Engineer: One helical glutamate on this Sphingomonas koreensis response regulator meets both chains of our antibody Fv.

The target sequence is MLSEPIHVNIIGKNEIVREGLKRILADQDFSVDCAVSCVDDLDIENEPSLIIIDVNDIDEGLSVCADVRERCPKPRIVIMTDGFSMEDVSRAFATGDVDGYLVKEISCDPLAGALRLTALGEKVLPSQHTFPKWHAV

The starting heavy and light chains are VH: QVQLVESGPGLVQPSQSLSITCTVSGFTLSRYIVHWVRQSPGKGLEWLGVILVGGSTNYNAAFISRLSITKDNSKSQVFFKMNSLQPNDTAVYYCDRGSQYMPSLQYWGQGTLVTVSA VL: DVLMTQSPLSLPVSLGDQASISCRSSQTLLSSDGNYYVEWYLQKPGQSPKLLIYKASNQYYGVPDRFSGSGSGTDFTLKISRVEAEDLGVYYCFQASHSPPTFGGGTKLEIK

Predicted structure:
Amino acid sequence: MLSEPIHVNIIGKNEIVREGLKRILADQDFSVDCAVSCVDDLDIENEPSLIIIDVNDIDEGLSVCADVRERCPKPRIVIMTDGFSMEDVSRAFATGDVDGYLVKEISCDPLAGALRLTALGEKVLPSQHTFPKWHAV
Amino acid sequence: QVQLVESGPGLVQPSQSLSITCTVSGFTLSRYIVHWVRQSPGKGLEWLGVILVGGSTNYNAAFISRLSITKDNSKSQVFFKMNSLQPNDTAVYYCDRGSQYMPSLQYWGQGTLVTVSA
Amino acid sequence: DVLMTQSPLSLPVSLGDQASISCRSSQTLLSSDGNYYVEWYLQKPGQSPKLLIYKASNQYYGVPDRFSGSGSGTDFTLKISRVEAEDLGVYYCFQASHSPPTFGGGTKLEIK
């Protein structure tokens, strides 16, 4: 099946964020297989290949990434946070466990694009200035 | 499933040594940190020490002269040894898993009661 | 060692009440990175403690939204917006800003 949707799983404590992501991703041709509040509830029998981790604190996010790596063979992992510092982004990628780092304020199309790139094996970083700067000229 | 199970002697005579084995499952011990905590009626919860990913340890200064924490990653076991026990060391002893990124006491064993006879 | 003083020692409530538990430290818990390494644990009868709150105000994964933490400096509070039967037990505050990490003495949440 060359046109099958990309399968995504969500770990995050905020139910509103989980349900919002499910709706956004369904509209973008993703299939959300599992959306849970705790890594212990993740359905590992489906062999998740792409996981979004919704966190407010990067230290917890990195801890959850490690826990996911213990349970799943070779998942692609994207951390989503409310904001970021370049120190936190650098720390996250230095672990070797993180494949994408996004802010929750990201729009639907950029989110879908970032997840597609991550599913293909690319590393995806947040940008502070990329799109607004283009319109200045 | 992450599990930690403490196995200890139950009863210890005064002045003798205590040895507890924490057997872990559901995670790779070499990638996580393990704390030891005890709980007694007189002193409540007390943090005793931690063994880090690389095997180095940090002990509560009140226990450092008589406490030793070691591990065997290949057996998924952490070993707790405390010398010179007295009756006020009677407590439930826990091993607890944290991560190197968030060292909070995330997963607790069920605990093992150690009684030091009077 | 940093002393963690909890109040009240016992907090009788009716189901559905809001509950508030205080923890005060003998010295500031502000770390050099700007964080307060203050945690809250619940020990239900016959069980091991469980992590509820870390870094003073962050809910740990799987913790119901009715639990919230706040505070700064030396004064920290755990609030439960609507107490449920499963919330009964002993609550402990914990600091890891100074070595050794230390626990509070506990607050028992119980039914009136």

What surrounds that glutamate?

Analyst: It is target Glu60, in an acidic patch with Asp57, Asp59, Asp67 and Glu70. Numbering is sequential along each chain, with no antibody scheme. Every structure and binding outcome here is a computer prediction, not a measurement.

Engineer: Does heavy threonine 28 to glycine tighten or loosen the complex?

Analyst: It loosens the modelled complex, so we keep the start as the working design. In CDR-H1, Thr28 hydrogen-bonds to target Glu70 through its backbone and side chain. Glycine has no hydroxyl and may make the loop floppier, but the mutant's placement is too uncertain to tell.

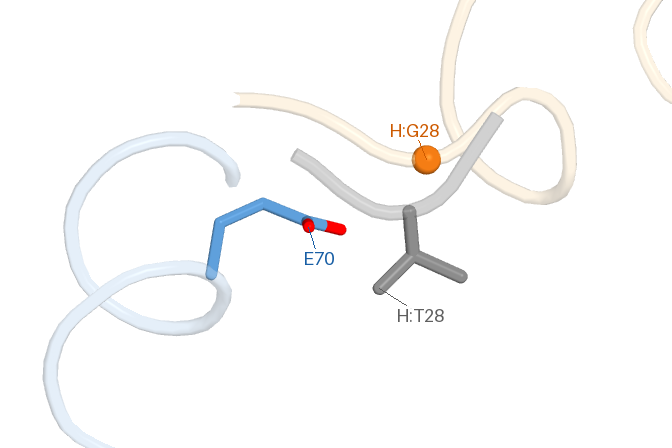
Heavy threonine 28 to glycine beside target Glu70, with the old side chain gray, the new orange and the target blue. Only one of the repeated predictions is pictured each time, with dashes for its possible hydrogen bonds; only those that persist from model to model count as bonds in the text.

Engineer: How do light tyrosine 54 to valine and light glutamine 59 to tyrosine together alter recognition?

Analyst: Predicted recognition improves, and both enter the working design. Framework Tyr54 lay against target Asp57 and Glu60, hydrogen-bonding to the latter, while valine only grazes Glu60. In CDR-L2, Tyr59 keeps the backbone hydrogen bond to target Lys13 and adds packing there, as suits a ring beside a long lysine. Heavy Met102 gains target Asp59, though light Tyr61 loses some contact. Neither mutation can take sole credit.

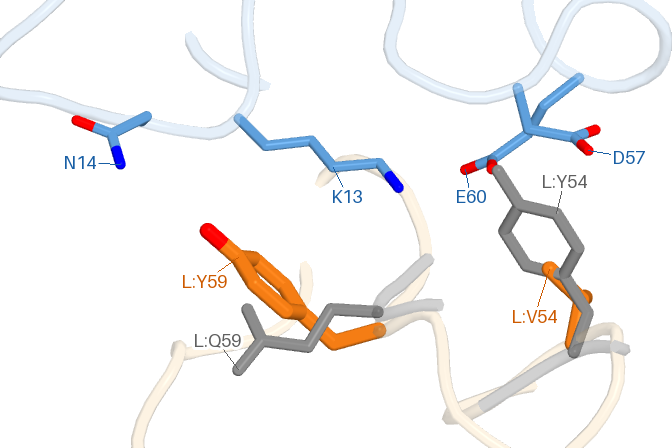
Light tyrosine 54 to valine and glutamine 59 to tyrosine, with target Lys13, Asn14, Asp57 and Glu60.

Engineer: Does light lysine 55 to glutamate, with light tyrosine 59 to phenylalanine, outperform the working design?

Analyst: No, its predicted binding is far weaker, and no reliable arrangement emerges. Lys55 in CDR-L2 forms salt bridges with target Asp57 and Asp59, which would probably repel glutamate. Losing the Tyr59 hydroxyl may also contribute.

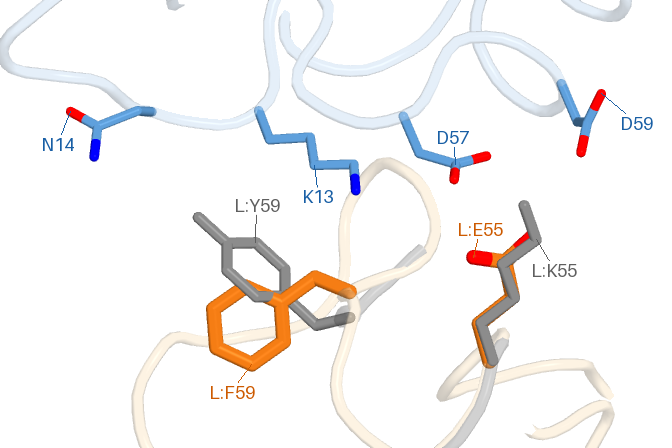
Light lysine 55 to glutamate and tyrosine 59 to phenylalanine, overlaid on the earlier pose near target Lys13, Asp57 and Asp59.

Engineer: Is the antibody a worse binder after light valine 54 to tryptophan?

Analyst: Yes, it is predicted to bind worse, so valine stays. Tryptophan rests on target Asp57 and Glu60, and light Tyr61 gains contacts. But in CDR-H3, heavy Met102 leaves target Asp59 and Glu60, and heavy Gln106 loses its hydrogen bond to target Ser63. The large ring may crowd that loop.

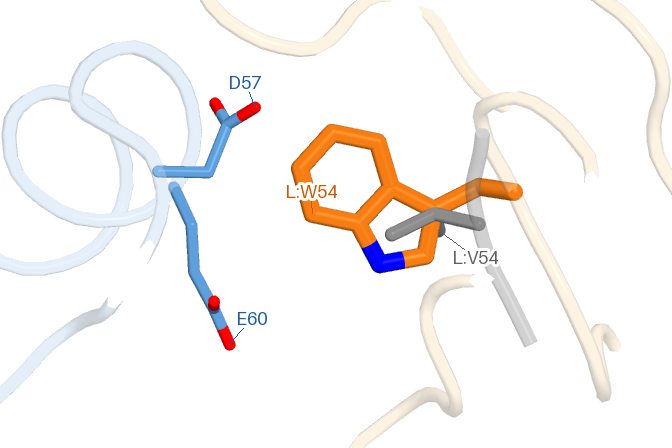
Light valine 54 to tryptophan beside target Asp57 and Glu60.

Engineer: Would light tyrosine 60 to lysine change binding?

Analyst: Yes, the mutant is expected to bind more weakly. This CDR-L2 tyrosine packs against target Glu60, whereas lysine only brushes Glu60 and Lys13. A broad ring seems more useful here than a complementary charge.

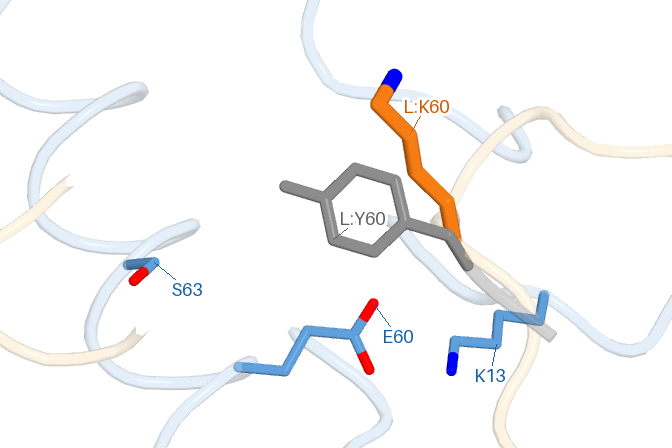
Light tyrosine 60 to lysine among target Lys13, Glu60 and Ser63.

Engineer: True or false: heavy tyrosine 32 to phenylalanine strengthens binding.

Analyst: True, predicted binding improves, and the working design takes it. Tyr32 in CDR-H1 hydrogen-bonded to target Asp67 and the Ala66 backbone, and leaned on Glu70. Phenylalanine packs against all of them, and heavy Tyr101 gains target Ser63. Perhaps the ring settles better on the helix without a hydroxyl to accommodate.

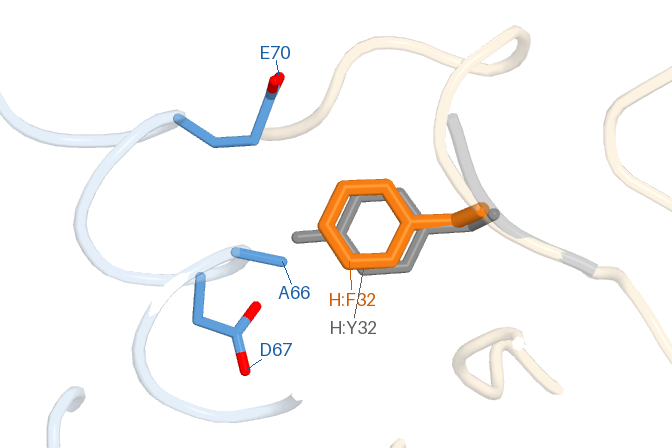
Heavy tyrosine 32 to phenylalanine beside target Ala66, Asp67 and Glu70.

Engineer: Do heavy threonine 28 to histidine and heavy tyrosine 101 to valine tighten or loosen the complex?

Analyst: They loosen the modelled complex greatly, leaving its geometry uncertain. Thr28 bonds to target Glu70, and Tyr101 in CDR-H3 spans target Asp59, Leu62, Ser63 and Thr95. Valine is probably too small to cover that surface, but either mutation could be responsible.

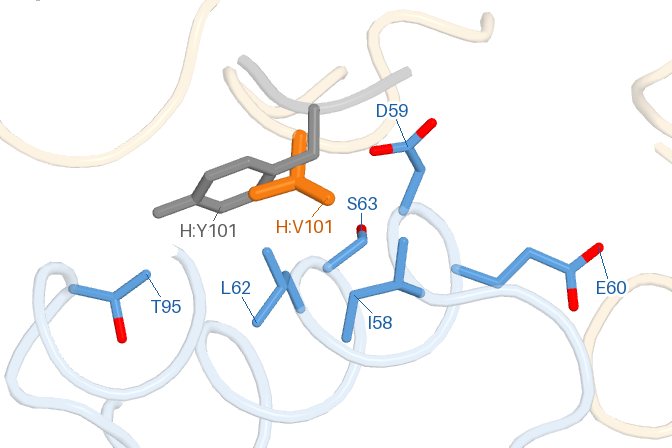
Heavy tyrosine 101 to valine, overlaid on the earlier pose near target Asp59, Leu62, Ser63 and Thr95.

Engineer: With heavy Phe32 in place, how does light valine 54 to tryptophan alter recognition?

Analyst: Predicted recognition worsens sharply. Valine now packs on target Glu60, and tryptophan extends to Asp57 and Asp59 as well. However, heavy Tyr101 and Met102 both lose Asp59, and Tyr101 also loses target Ser63. Again, bulk here seems to come at CDR-H3's expense.

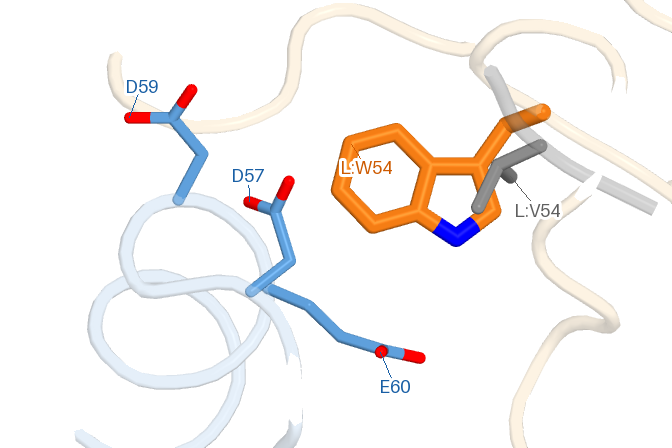
Light valine 54 to tryptophan beside target Asp57, Asp59 and Glu60.

Engineer: Does heavy tyrosine 101 to glutamate, with heavy tyrosine 107 to asparagine, outperform the working design?

Analyst: No, it falls far short in predicted binding and has no dependable placement. Glutamate replaces a packing ring with negative charge near target Asp59. Asparagine may be too short for the hydrogen bonds that Tyr107, also in CDR-H3, makes to target Asp40 and Arg71. The effects cannot be separated.

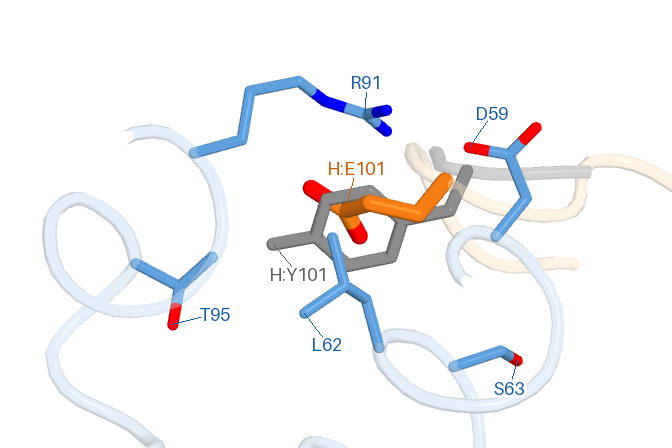
Heavy tyrosine 101 to glutamate, overlaid on the earlier pose near target Asp59, Leu62, Arg91 and Thr95.

Engineer: Is the antibody a worse binder after heavy leucine 52 to glutamate?

Analyst: No, it is predicted to bind better, and this becomes the working design. Neither residue at this CDR-H2 position touches the target consistently, so the contacts do not explain the gain.

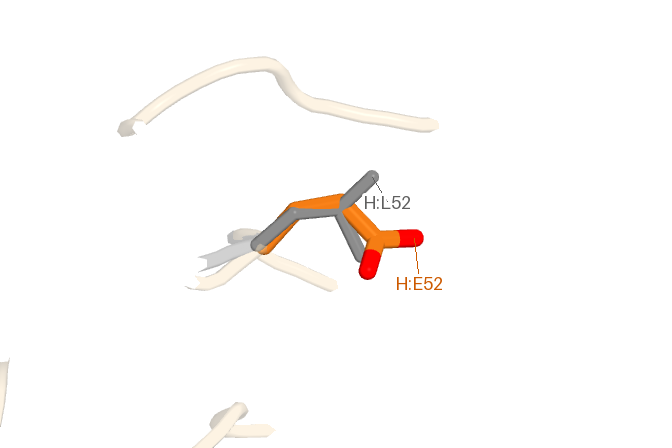
Heavy leucine 52 to glutamate, with no target residue close enough to draw.

Engineer: Would heavy methionine 102 to tyrosine change binding?

Analyst: Yes, computed binding is much weaker. Both side chains lie against target Asp59 and Glu60, but heavy Tyr101 loses Asp59 and heavy Arg31 loses its hydrogen bond to the target Ala66 backbone. Flexible methionine may fit where a rigid ring shifts the interface.

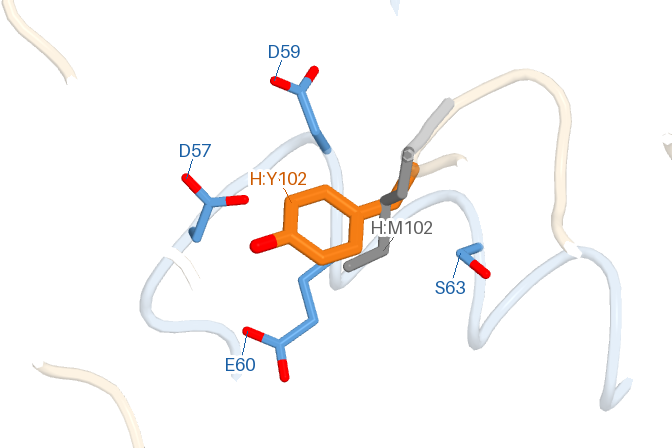
Heavy methionine 102 to tyrosine among target Asp57, Asp59, Glu60 and Ser63.

Engineer: True or false: heavy arginine 97 to glutamate strengthens binding.

Analyst: False, predicted binding drops steeply, and the mutant cannot be placed with confidence. Arg97 in CDR-H3 forms a salt bridge with target Asp67, so reversing its charge probably turns attraction into repulsion.

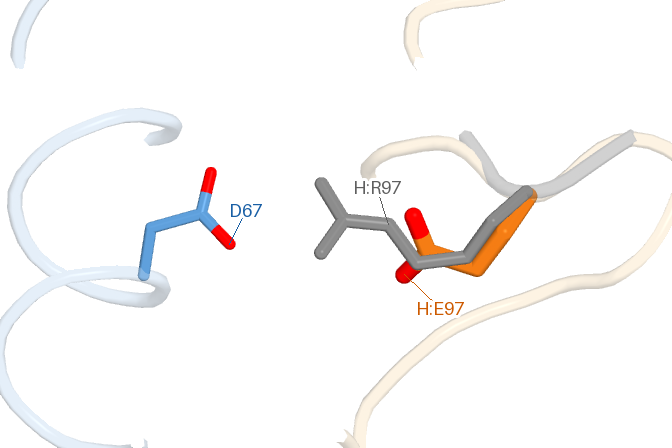
Heavy arginine 97 to glutamate, overlaid on the earlier pose beside target Asp67.

Engineer: Does light tyrosine 60 to isoleucine tighten or loosen the complex?

Analyst: It loosens the modelled complex considerably. Isoleucine hardly reaches target Glu60, where the ring packed. Light Asn58 and Tyr61 gain hydrogen bonds, but heavy Arg31 and Tyr101 lose contacts. Hydrophobicity alone seems no substitute for tyrosine's shape.

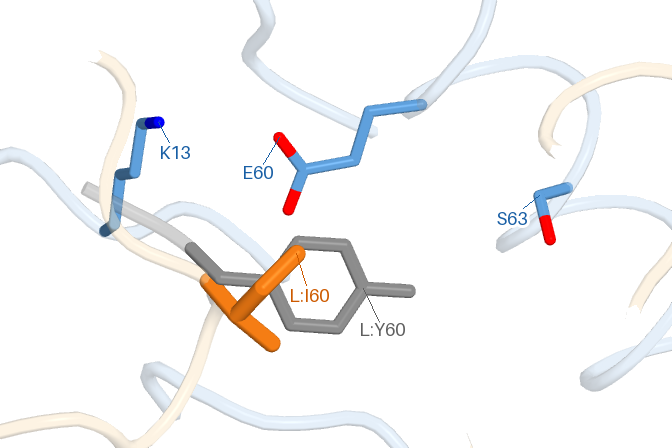
Light tyrosine 60 to isoleucine among target Lys13, Glu60 and Ser63.

Engineer: How do light tyrosine 59 to phenylalanine and light tyrosine 60 to arginine together alter recognition?

Analyst: Predicted recognition becomes much worse. Phe59 gives up target Lys13 and just skims Asn56, while Arg60 makes no lasting contact in place of the packing on target Glu60. Light Val54 loses Glu60 too. This fits a need for tyrosine at light position 60, though Phe59 may share the blame.

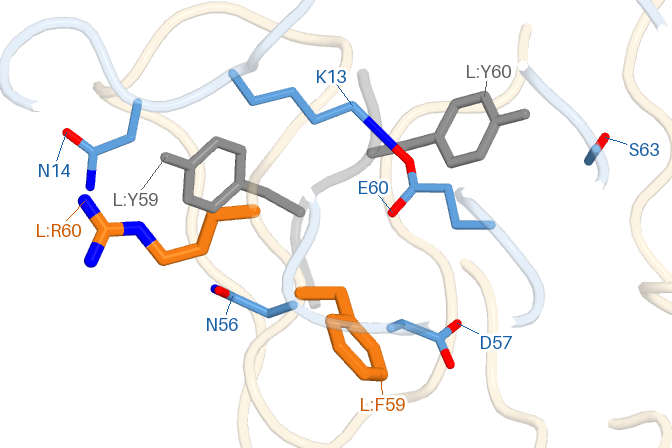
Light tyrosine 59 to phenylalanine and tyrosine 60 to arginine near target Lys13, Asn56 and Glu60.

Engineer: Does heavy tyrosine 107 to leucine outperform the working design?

Analyst: No, its predicted binding is far poorer. Tyr107 packs on target Asp40 and hydrogen-bonds to it and Arg71. Leucine, shorter and without a hydroxyl, holds no steady contact, suggesting that this spot needs both reach and polarity.

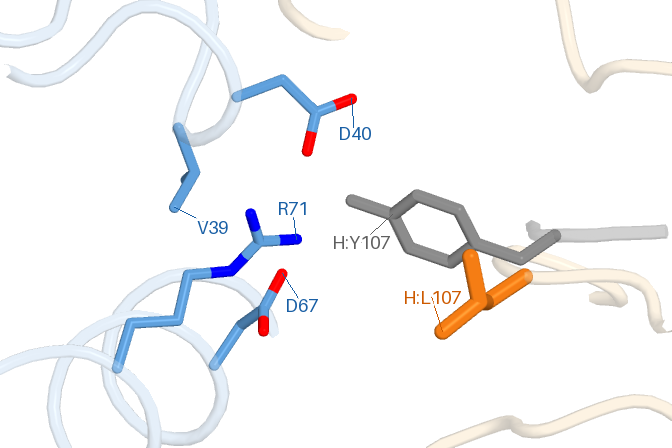
Heavy tyrosine 107 to leucine near target Val39, Asp40, Asp67 and Arg71.

Engineer: Is the antibody a worse binder after heavy arginine 31 to tyrosine?

Analyst: Yes, much worse in the prediction, with no trustworthy pose. Arg31 in CDR-H1 forms salt bridges with target Glu70 and Asp97 and bonds to the Ala66 backbone. A neutral ring presumably cannot replace that charge pairing.

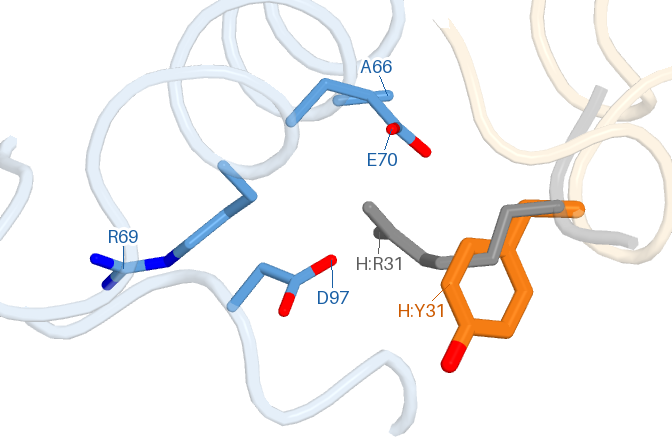
Heavy arginine 31 to tyrosine among target Ala66, Arg69, Glu70 and Asp97.

Engineer: Would heavy glutamine 106 to glutamate change binding?

Analyst: Yes, expected binding is far weaker, and the arrangement is uncertain. Gln106 hydrogen-bonds to target Ser63. Glutamate has nearly the same shape, but cannot donate a hydrogen bond and may be repelled by nearby target Asp67.

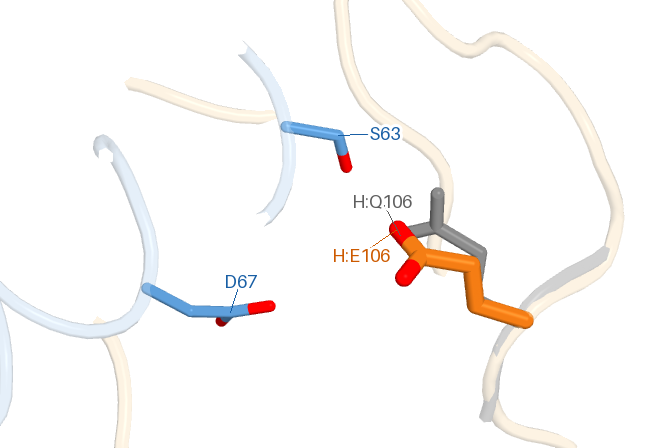
Heavy glutamine 106 to glutamate, overlaid on the earlier pose beside target Ser63 and Asp67.

Engineer: Which design comes out best overall?

Analyst: The one carrying light Val54 and Tyr59 with heavy Phe32 and Glu52. It is predicted to bind far better than the start, with a confidently modelled interface.

Its sequences are VH: QVQLVESGPGLVQPSQSLSITCTVSGFTLSRFIVHWVRQSPGKGLEWLGVIEVGGSTNYNAAFISRLSITKDNSKSQVFFKMNSLQPNDTAVYYCDRGSQYMPSLQYWGQGTLVTVSA VL: DVLMTQSPLSLPVSLGDQASISCRSSQTLLSSDGNYYVEWYLQKPGQSPKLLIVKASNYYYGVPDRFSGSGSGTDFTLKISRVEAEDLGVYYCFQASHSPPTFGGGTKLEIK

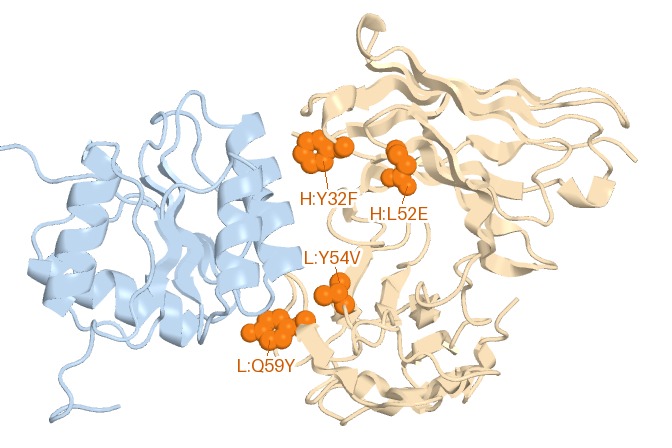
The final complex, with the target pale blue, the binder pale orange and side chains that differ from the start as orange spheres.

Engineer: So what does this target want from a binder?

Analyst: The predictions favor positive charges facing its acids: heavy Arg31 at target Glu70 and Asp97, heavy Arg97 at Asp67, and probably light Lys55 at Asp57 and Asp59. They favor neutral hydrogen-bonding groups at heavy Thr28, Gln106 and Tyr107, and rings for packing at heavy Phe32 and light Tyr60. Heavy Tyr101 and light Tyr59 and Tyr61 also pack, though no mutant isolates their contributions.

Around target Glu60, they favor a small residue at light 54 and flexible methionine at heavy 102. They count against bulky rings at those positions, against replacing the contacting tyrosines at light 60 and heavy 107, and against new negative charges facing the acidic patch.